The target is an NADH:ubiquinone oxidoreductase 30kDa subunit domain-containing protein from Candidatus Bathyarchaeota archaeon.

Target sequence: MKPMAGKTSLEEAVEKLKAGIGAENVLEVKYQPPRNVFVLVKTEKLKDAVSYIMKNLNYQYVITITGVDLIKQNQMEVIYHLTDYSNTISLRVRIPRDNPKVPTITDIIPGATLYEREVHDMFGIVFEGHPNLVKLLLPDGWPEDLHPLRKDVTVQQIRERLEEERKKGVRGI

Starting nanobody, numbered sequentially along the chain: QVQLQESGGGLVQPGGSLRLSCAASGSVSRIVFTGWYRQPPGKQREWVATIFGFGAKQYADSVKGRFAISRDNAKNTVYLQMNDLKPEDTAVYYCNALMIRGDSWGQGTQVTVSS

Co-folded model of the target and the binder:
């Protein structure tokens, strides 16, 4: 029997997720019709939520992982876009912007490996437990502490920093 | 080494549009980002917009919502679509490609916004 009373499969998935990880750990739900929902959870429940969505709701594929610099709130946000090929649950967590750390999900979804490296490159978010969290998209010679999608990092600052690094190399000769 | 060739400048009335092109040749795989700068008459060169090799885009506040930067990887060409042009947009526009080891500048293309 199809769901009665107009409840969508995404609405059912969110209800199940709340039951599975505890409703108090689901902080915000925003549906984006026709097939997407954004769900903010407590960061300490990230891995439980990912496991539940993967195993119990059969959202077994990661489309991508995105970072967001919420500089005005002094936070970073990480968004895990998980799909069952029909619908997408975009699972959100927020972490302090100062020393931003989040557990890796690569032990649950090995396919997340490169996406976490990309987010680390761009935002400097540390994925604790990642098997190889080294630069992916940033070229050799790029400074390790320079994360170009942070909102307080400007093109001019990047330019000046790279010029400084070049001058250090030239001076040695 | 990267060589840059700008084109698309010209004279346009206020409210009009122009599209600038920056064709890159040489060691284009080494480009970290490509950007547009402009030098208004009697003023210092100022940043306008940048597109990173990984696809992100940034704009100066003065052009946000009016200008759009884009890239055609097949042609190694970066574009600056300039809409709703104003007299204060009058400048020589320069393309710049930044690499870890240095940068390259084009010769510039004149944009004049006048009645």
């Amino acid at each position: 029997m199809k769901p009665m009373a107009g409840k969508t499969s995404l609405e059912e998935a969110v209800e199940k997720l709340k039951a599975g990880i505890g409703a108090e750990n689901v902080l915000e739900v925003k549906y984006q019709p026709p097939r997407n929902v954004f769900v903010l959870v407590k960061t300490e429940k990230l891995k439980d939520a990912v496991s539940y969505i993967m195993k119990n709701l059969n959202y077994q594929y990661v489309i991508t992982i995105t970072g967001v610099d919420l500089i005005k709130q002094n936070q970073m946000e990480v968004i895990y876009h998980l799909t069952d090929y029909s619908n997408t649950i975009s699972l959100r967590v927020r972490i302090p912007r100062d020393n931003p750390k989040v557990p890796t999900i690569t032990d649950i979804i090995p396919g997340a490996t490169l996406y976490e490296r990309e987010v680390h490159d761009m935002f400097g978010i540390v994925f604790e437990g990642h098997p190889n969290l080294v630069k992916l998209l940033l070229p050799d010679g790029w400074p390790e502490d320079l994360h170009p999608l942070r909102k307080d990092v400007t093109v001019q600052q990047i330019r000046e920093r790279l010029e400084e690094e070049r001058k250090k190399g030239v001076r040695g000769i | 080494q990267v060589q840059l060739q700008e084109s698309g400048g010209g004279l346009v009335q206020p409210g009009g549009s122009l599209r600038l092109s920056c064709a890159a040749s040489g060691s284009v795989s080494r480009i970290v980002f490509t950007g547009w700068y402009r030098q208004p008459p009697g003023k210092q060169r100022e940043w306008v917009a940048t597109i990173f090799g990984f696809g992100a885009k940034q704009y100066a506040d003065s052009v946000k919502g009016r200008f759009a930067i884009s890239r055609d990887n097949a042609k190694n060409t970066v574009y600056l679509q300039m809409n709703d042009l104003k007299p204060e947009d009058t400048a020589v526009y320069y393309c710049n490609a930044l690499m870890i080891r240095g940068d390259s500048w084009g010769q510039g293309t004149q944009v004049t916004v006048s009645s």

However plausible they seem, all structures and binding effects here are computed predictions, not measurements.

In round one, provided Phe52Asn, Gly102Asn and Asp103Tyr are present, the binder's hold on the target is predicted to loosen sharply. No reliable complex emerges, so the new contacts are unknown. Before, the binder's Phe52 in CDR2 rested against target Ile158, and its Asp103 in CDR3 formed a salt bridge with target Arg159. Removing both a hydrophobic ring and a complementary charge is probably costly. The starting design remains the reference.

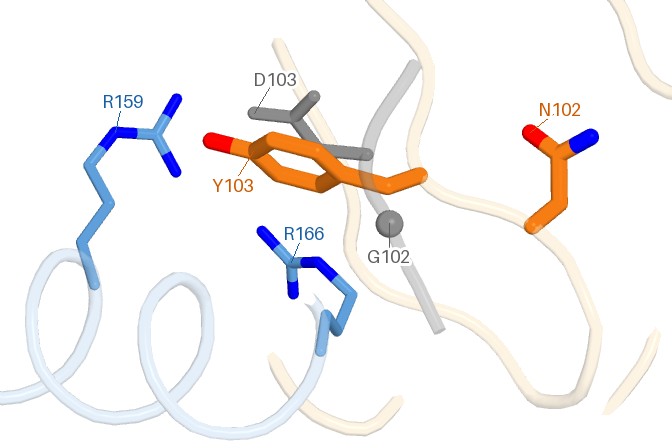
Asp103Tyr and Gly102Asn, laid onto the earlier pose near target Arg159 and Arg166, with old side chains gray, new ones orange and target residues blue. These views use one predicted model apiece and draw its polar contacts as dashes; the text counts only contacts that most of the models share.

On the prediction for round two, Phe52Ile, Gly102Phe and Asp103Glu would make binding much weaker. Again the binder cannot be placed with confidence. Glutamate keeps the negative charge, so suspicion falls on the lost ring at 52 or the bulky one added at 102, where glycine only grazed target Arg166.

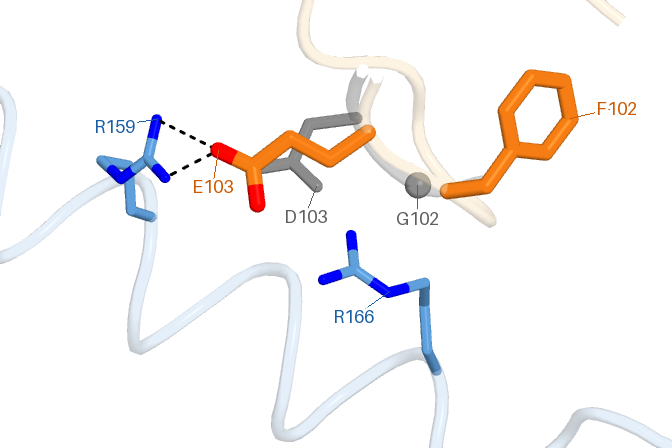
Asp103Glu and Gly102Phe beside target Arg159 and Arg166.

Incorporating Val32Ile, Gln58Lys, Gly102Ser and Asp103Glu in round three is expected to leave affinity about the same. In the binder's CDR1, Ile32 keeps valine's contact with target Trp142 and adds Pro139. Lys58 in CDR2 hydrogen-bonds to the target backbone at Pro148 and Val153, which glutamine only brushed, and Glu103 preserves the salt bridge. However, binder Ile100 loses contact with target Leu162, perhaps offsetting the gains. The reference is unchanged.

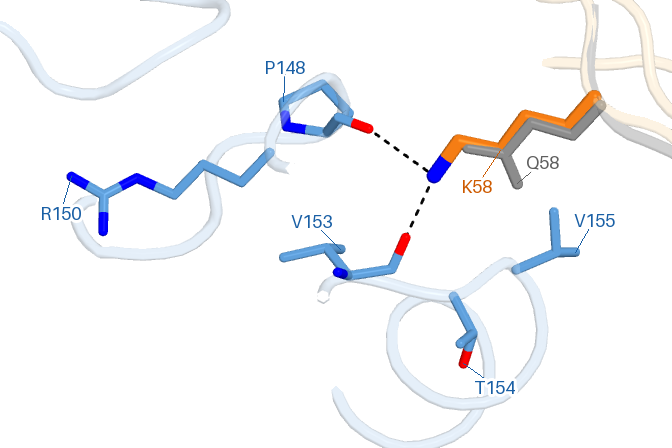
Gln58Lys among target Pro148, Arg150, Val153, Thr154 and Val155.

Provided round four's Phe33Trp and Gly102Ser are present, the modelled hold tightens. The binder's larger CDR1 ring still covers target Val155 and Ile158 and now reaches Arg159 on the same helix. Binder Ser102 forms a backbone hydrogen bond with target Arg166, although it did not in round three. Either replacement could be responsible, and both enter the new reference.

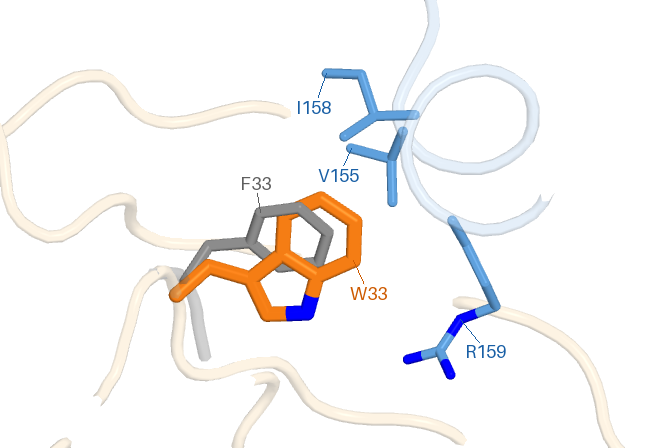
Phe33Trp next to target Val155, Ile158 and Arg159.

On round five's prediction, Arg30Ser, Trp33Leu and Asp103Glu would make binding stronger. The contacts do not readily explain this. Binder position 30 has no lasting target contact either way, Leu33 gives up the ring's packing and only skims target Ile158, and Glu103 retains the bridge to target Arg159. That arginine gains contact with binder Leu98 but loses hydrogen bonds to binder Tyr37 and Asn96. This variant becomes the reference, so a large ring at 33 appears dispensable.

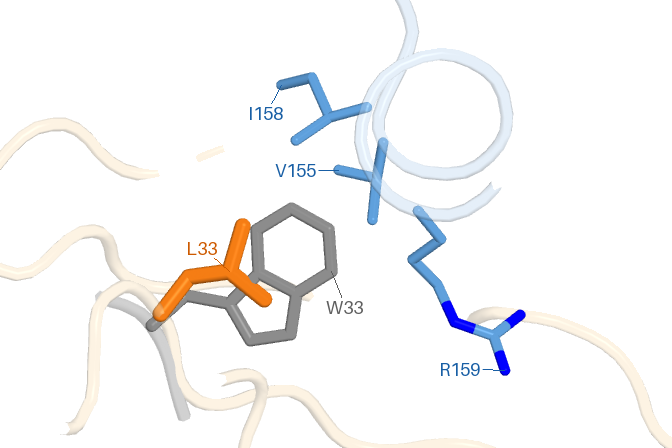
Trp33Leu facing target Val155, Ile158 and Arg159.

Incorporating Ser30Arg, Thr34Ile, Phe54His and Glu103Asp in round six greatly reduces predicted affinity. Binder positions 30 and 34 make no sustained contact, and the salt bridge survives. The clearest change is in CDR2, where Phe54 lay against target Met122, Leu137, Leu138 and Pro148, whereas histidine meets only Met122 and Leu149. A smaller, polar ring may suit this hydrophobic patch poorly, though the round also undoes part of the previous one. The reference stays.

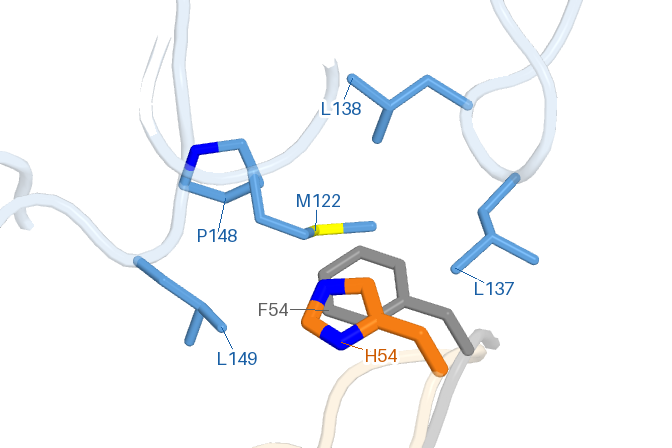
Phe54His with target Met122, Leu137, Leu138, Pro148 and Leu149.

Provided Leu98Tyr and Ile100Asp are present in round seven, the computed hold loosens considerably. The binder's Ile100 in CDR3 nestled against target Pro139, Gly141, Trp142 and Leu162, with its backbone bonded to Arg166. Aspartate keeps none of this, plausibly because a charge is costly to bury among nonpolar groups. Binder Tyr98 still touches target Leu162 and trades packing against Arg159 for a hydrogen bond to the backbone of Glu163. Neither replacement is kept.

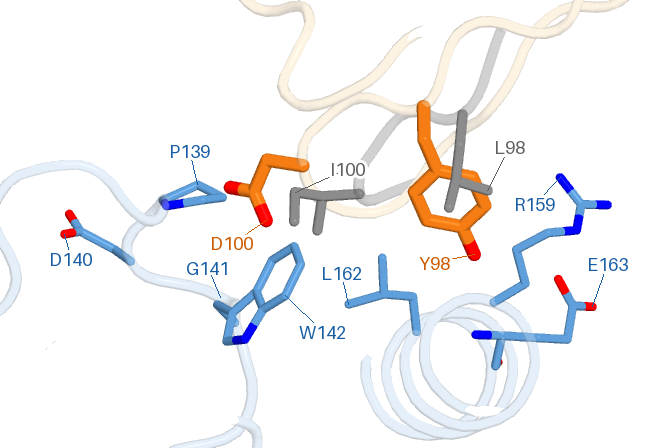
Ile100Asp and Leu98Tyr near target Pro139, Trp142, Arg159, Leu162 and Glu163.

On the prediction for round eight, Phe52Arg, Phe54Trp and Ser102Asp would make binding far weaker. No trustworthy arrangement is found, leaving only the old contacts as a guide. Binder Phe52 lay between target Pro148 and Ile158, an unpromising place for a charge, and tryptophan may crowd the patch that Phe54 occupied. The reference stands.

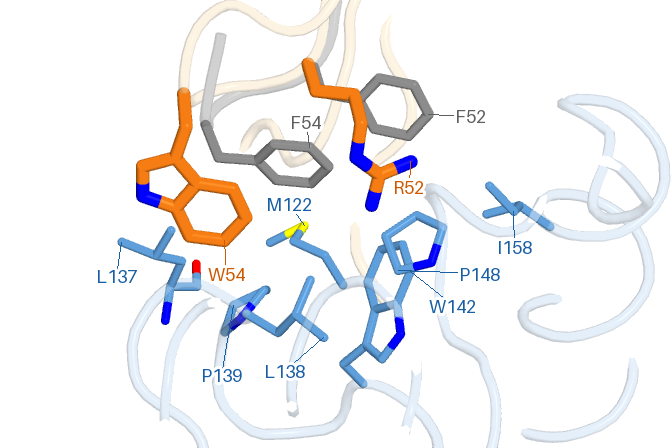
Phe54Trp and Phe52Arg, laid onto the earlier pose near target Met122, Leu137, Leu138, Pro148 and Ile158.

Incorporating Ser102Asp and Glu103Met in round nine is predicted to cut affinity steeply. The binder finds no dependable position. Methionine cannot form the salt bridge that Glu103 made with target Arg159, and an aspartate next door evidently does not compensate. It might even disturb the backbone bond that Ser102 made with target Arg166. The variant is dropped.

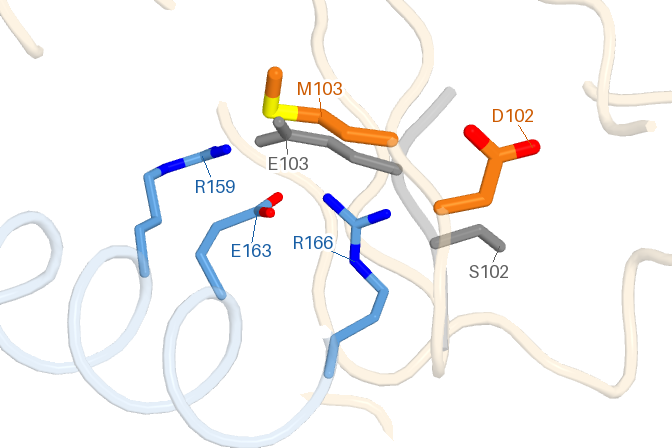
Glu103Met and Ser102Asp near target Arg159, Glu163 and Arg166.

Provided round ten's Phe54Ser and Ile100Arg are present, the hold is expected to loosen greatly. The complex is too uncertain to read. Serine is too small to cover the target patch around Met122, while arginine puts a charge where isoleucine met target Trp142 and Leu162. Either loss of hydrophobic contact could suffice, and the reference remains.

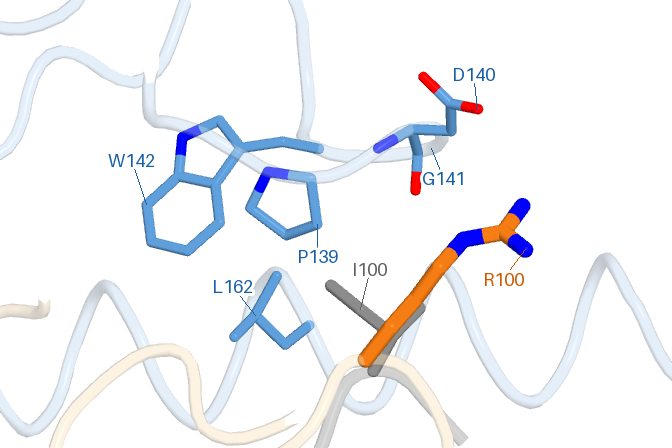
Ile100Arg beside target Pro139, Gly141, Trp142 and Leu162.

On round eleven's prediction, Ile100Trp and Arg101Gln would make binding much weaker. Tryptophan touches the same nonpolar target residues as isoleucine, but binder positions 100, 101 and 102 all lose their backbone hydrogen bonds to target Arg166. One reading is that the bulky ring pushes CDR3 out of place, so hydrophobicity alone is not enough, although glutamine may share the blame. Both are discarded.

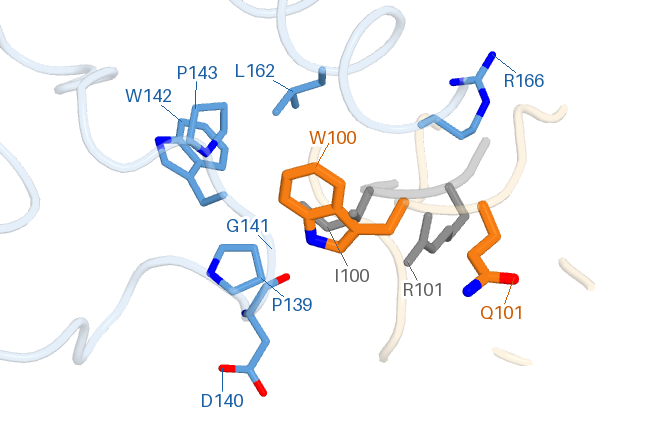
Ile100Trp and Arg101Gln around target Pro139, Trp142, Leu162 and Arg166.

Incorporating Phe52Tyr, Phe54Trp, Gln58Tyr and Arg101Val in round twelve lowers expected affinity drastically. No convincing placement results. The binder's phenylalanines already fitted against target Met122, Pro148 and Ile158, so larger CDR2 side chains may overfill that space. Valine could also alter the CDR3 backbone beside target Arg166. The reference is retained.

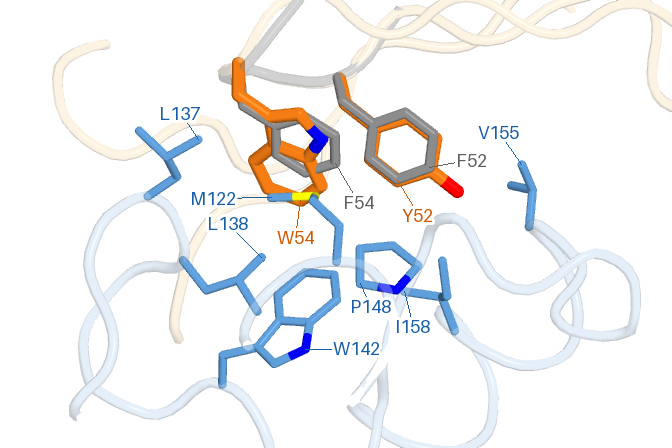
Phe54Trp and Phe52Tyr, laid onto the earlier pose near target Met122, Leu137, Pro148 and Ile158.

Provided Met99Trp, Ile100Glu, Ser102Asp and Glu103Tyr are present in round thirteen, the predicted hold slackens markedly. The binder docks differently, and the backbone bonds to target Arg166 from its positions 99, 100 and 102 disappear. Glu100 moves to target Val155, while Tyr103 leaves target Arg159 for Glu118, Met122, Leu137 and Leu149. These new contacts apparently cannot make up for the original CDR3 grip, and nothing is carried forward.

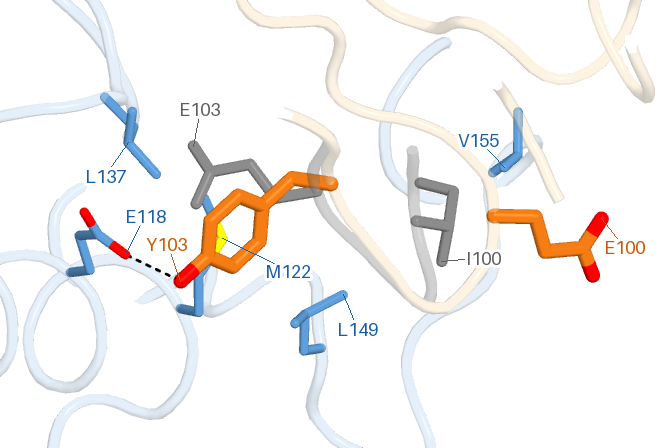
Ile100Glu and Glu103Tyr, with the old binder laid onto the new pose, near target Glu118, Met122, Leu137, Leu149 and Val155.

On the prediction for round fourteen, Leu33Asp, Phe52Asn and Glu103Asp would make binding far weaker. Binder Asn52 only grazes target Pro148 and Leu149, giving up phenylalanine's contact with Ile158, and Asp33 brings a charge near target Val155. Binder Asp103 keeps its salt bridge but sits close to the like charge of target Glu163. Lost packing and repulsion may both contribute, and the reference stays.

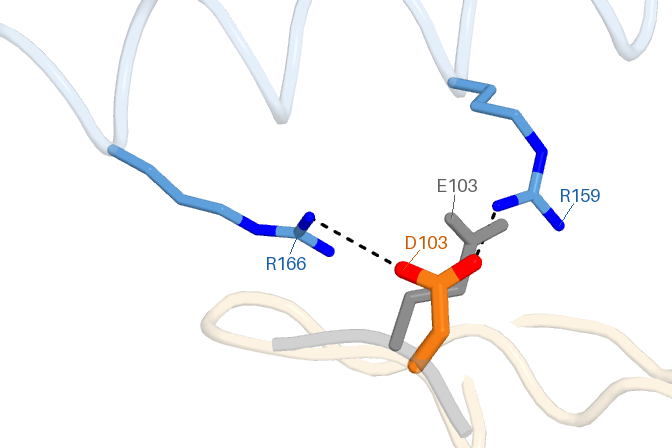
Glu103Asp beside target Arg159 and Arg166.

Incorporating Val32Ile, Gly53Ser, Gln58Lys and Arg101Glu in round fifteen is predicted to boost affinity. As in round three, binder Ile32 adds target Pro139, and Lys58 bonds to the target backbone at Pro148 and Val153, whose carbonyls suit its positive tip. This time binder Ile100 keeps target Leu162. Binder Ser53 makes no lasting contact, while Glu101 preserves the backbone bond to target Arg166 and may be electrostatically more comfortable there than arginine. No single replacement can take the credit, and all enter the reference.

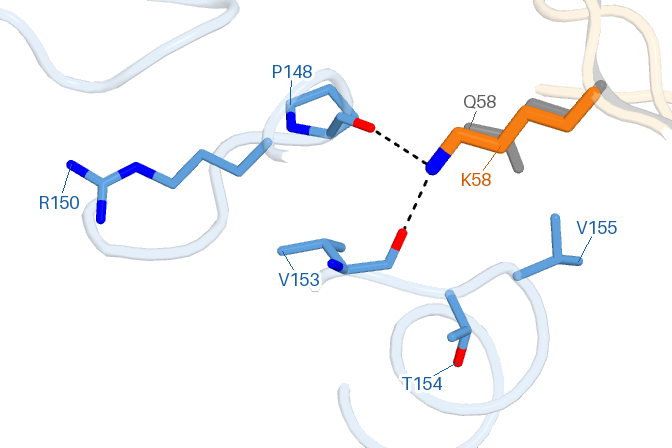
Gln58Lys alongside target Pro148, Arg150, Val153, Thr154 and Val155.

This design is the best overall, with a confidently modelled interface and far better predicted binding than the start. It carries Arg30Ser, Val32Ile, Phe33Leu, Gly53Ser, Gln58Lys, Arg101Glu, Gly102Ser and Asp103Glu.

Final sequence: QVQLQESGGGLVQPGGSLRLSCAASGSVSSIILTGWYRQPPGKQREWVATIFSFGAKKYADSVKGRFAISRDNAKNTVYLQMNDLKPEDTAVYYCNALMIESESWGQGTQVTVSS

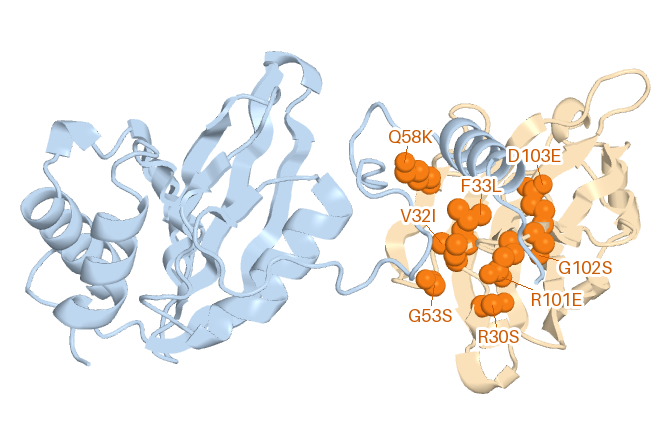
The whole final complex, with the target pale blue, the binder pale orange and side chains that differ from the start as orange spheres.

The predictions favor a binder that covers this target's hydrophobic patches with well-fitted side chains. That means Ile100 against target Pro139, Trp142 and Leu162, supported by binder Ile32 and Leu98, and phenylalanines at 52 and 54 against target Ile158, Pro148 and Met122. The binder's framework Trp47 and CDR2 Thr50 cover target Val155.

On the polar side, they favor an acid at binder position 103 for target Arg159, and a CDR3 backbone from 99 to 102 that can bond to target Arg166, with a small serine at 102. Lysine at binder position 58 is a useful partner for the target backbone, though not a proven gain alone.

Although replacements were always tested in groups, the predictions argue against removing the charge at 103, putting aspartate or a bulky residue at 102, and placing polar, charged or larger side chains at 52, 54 or 100.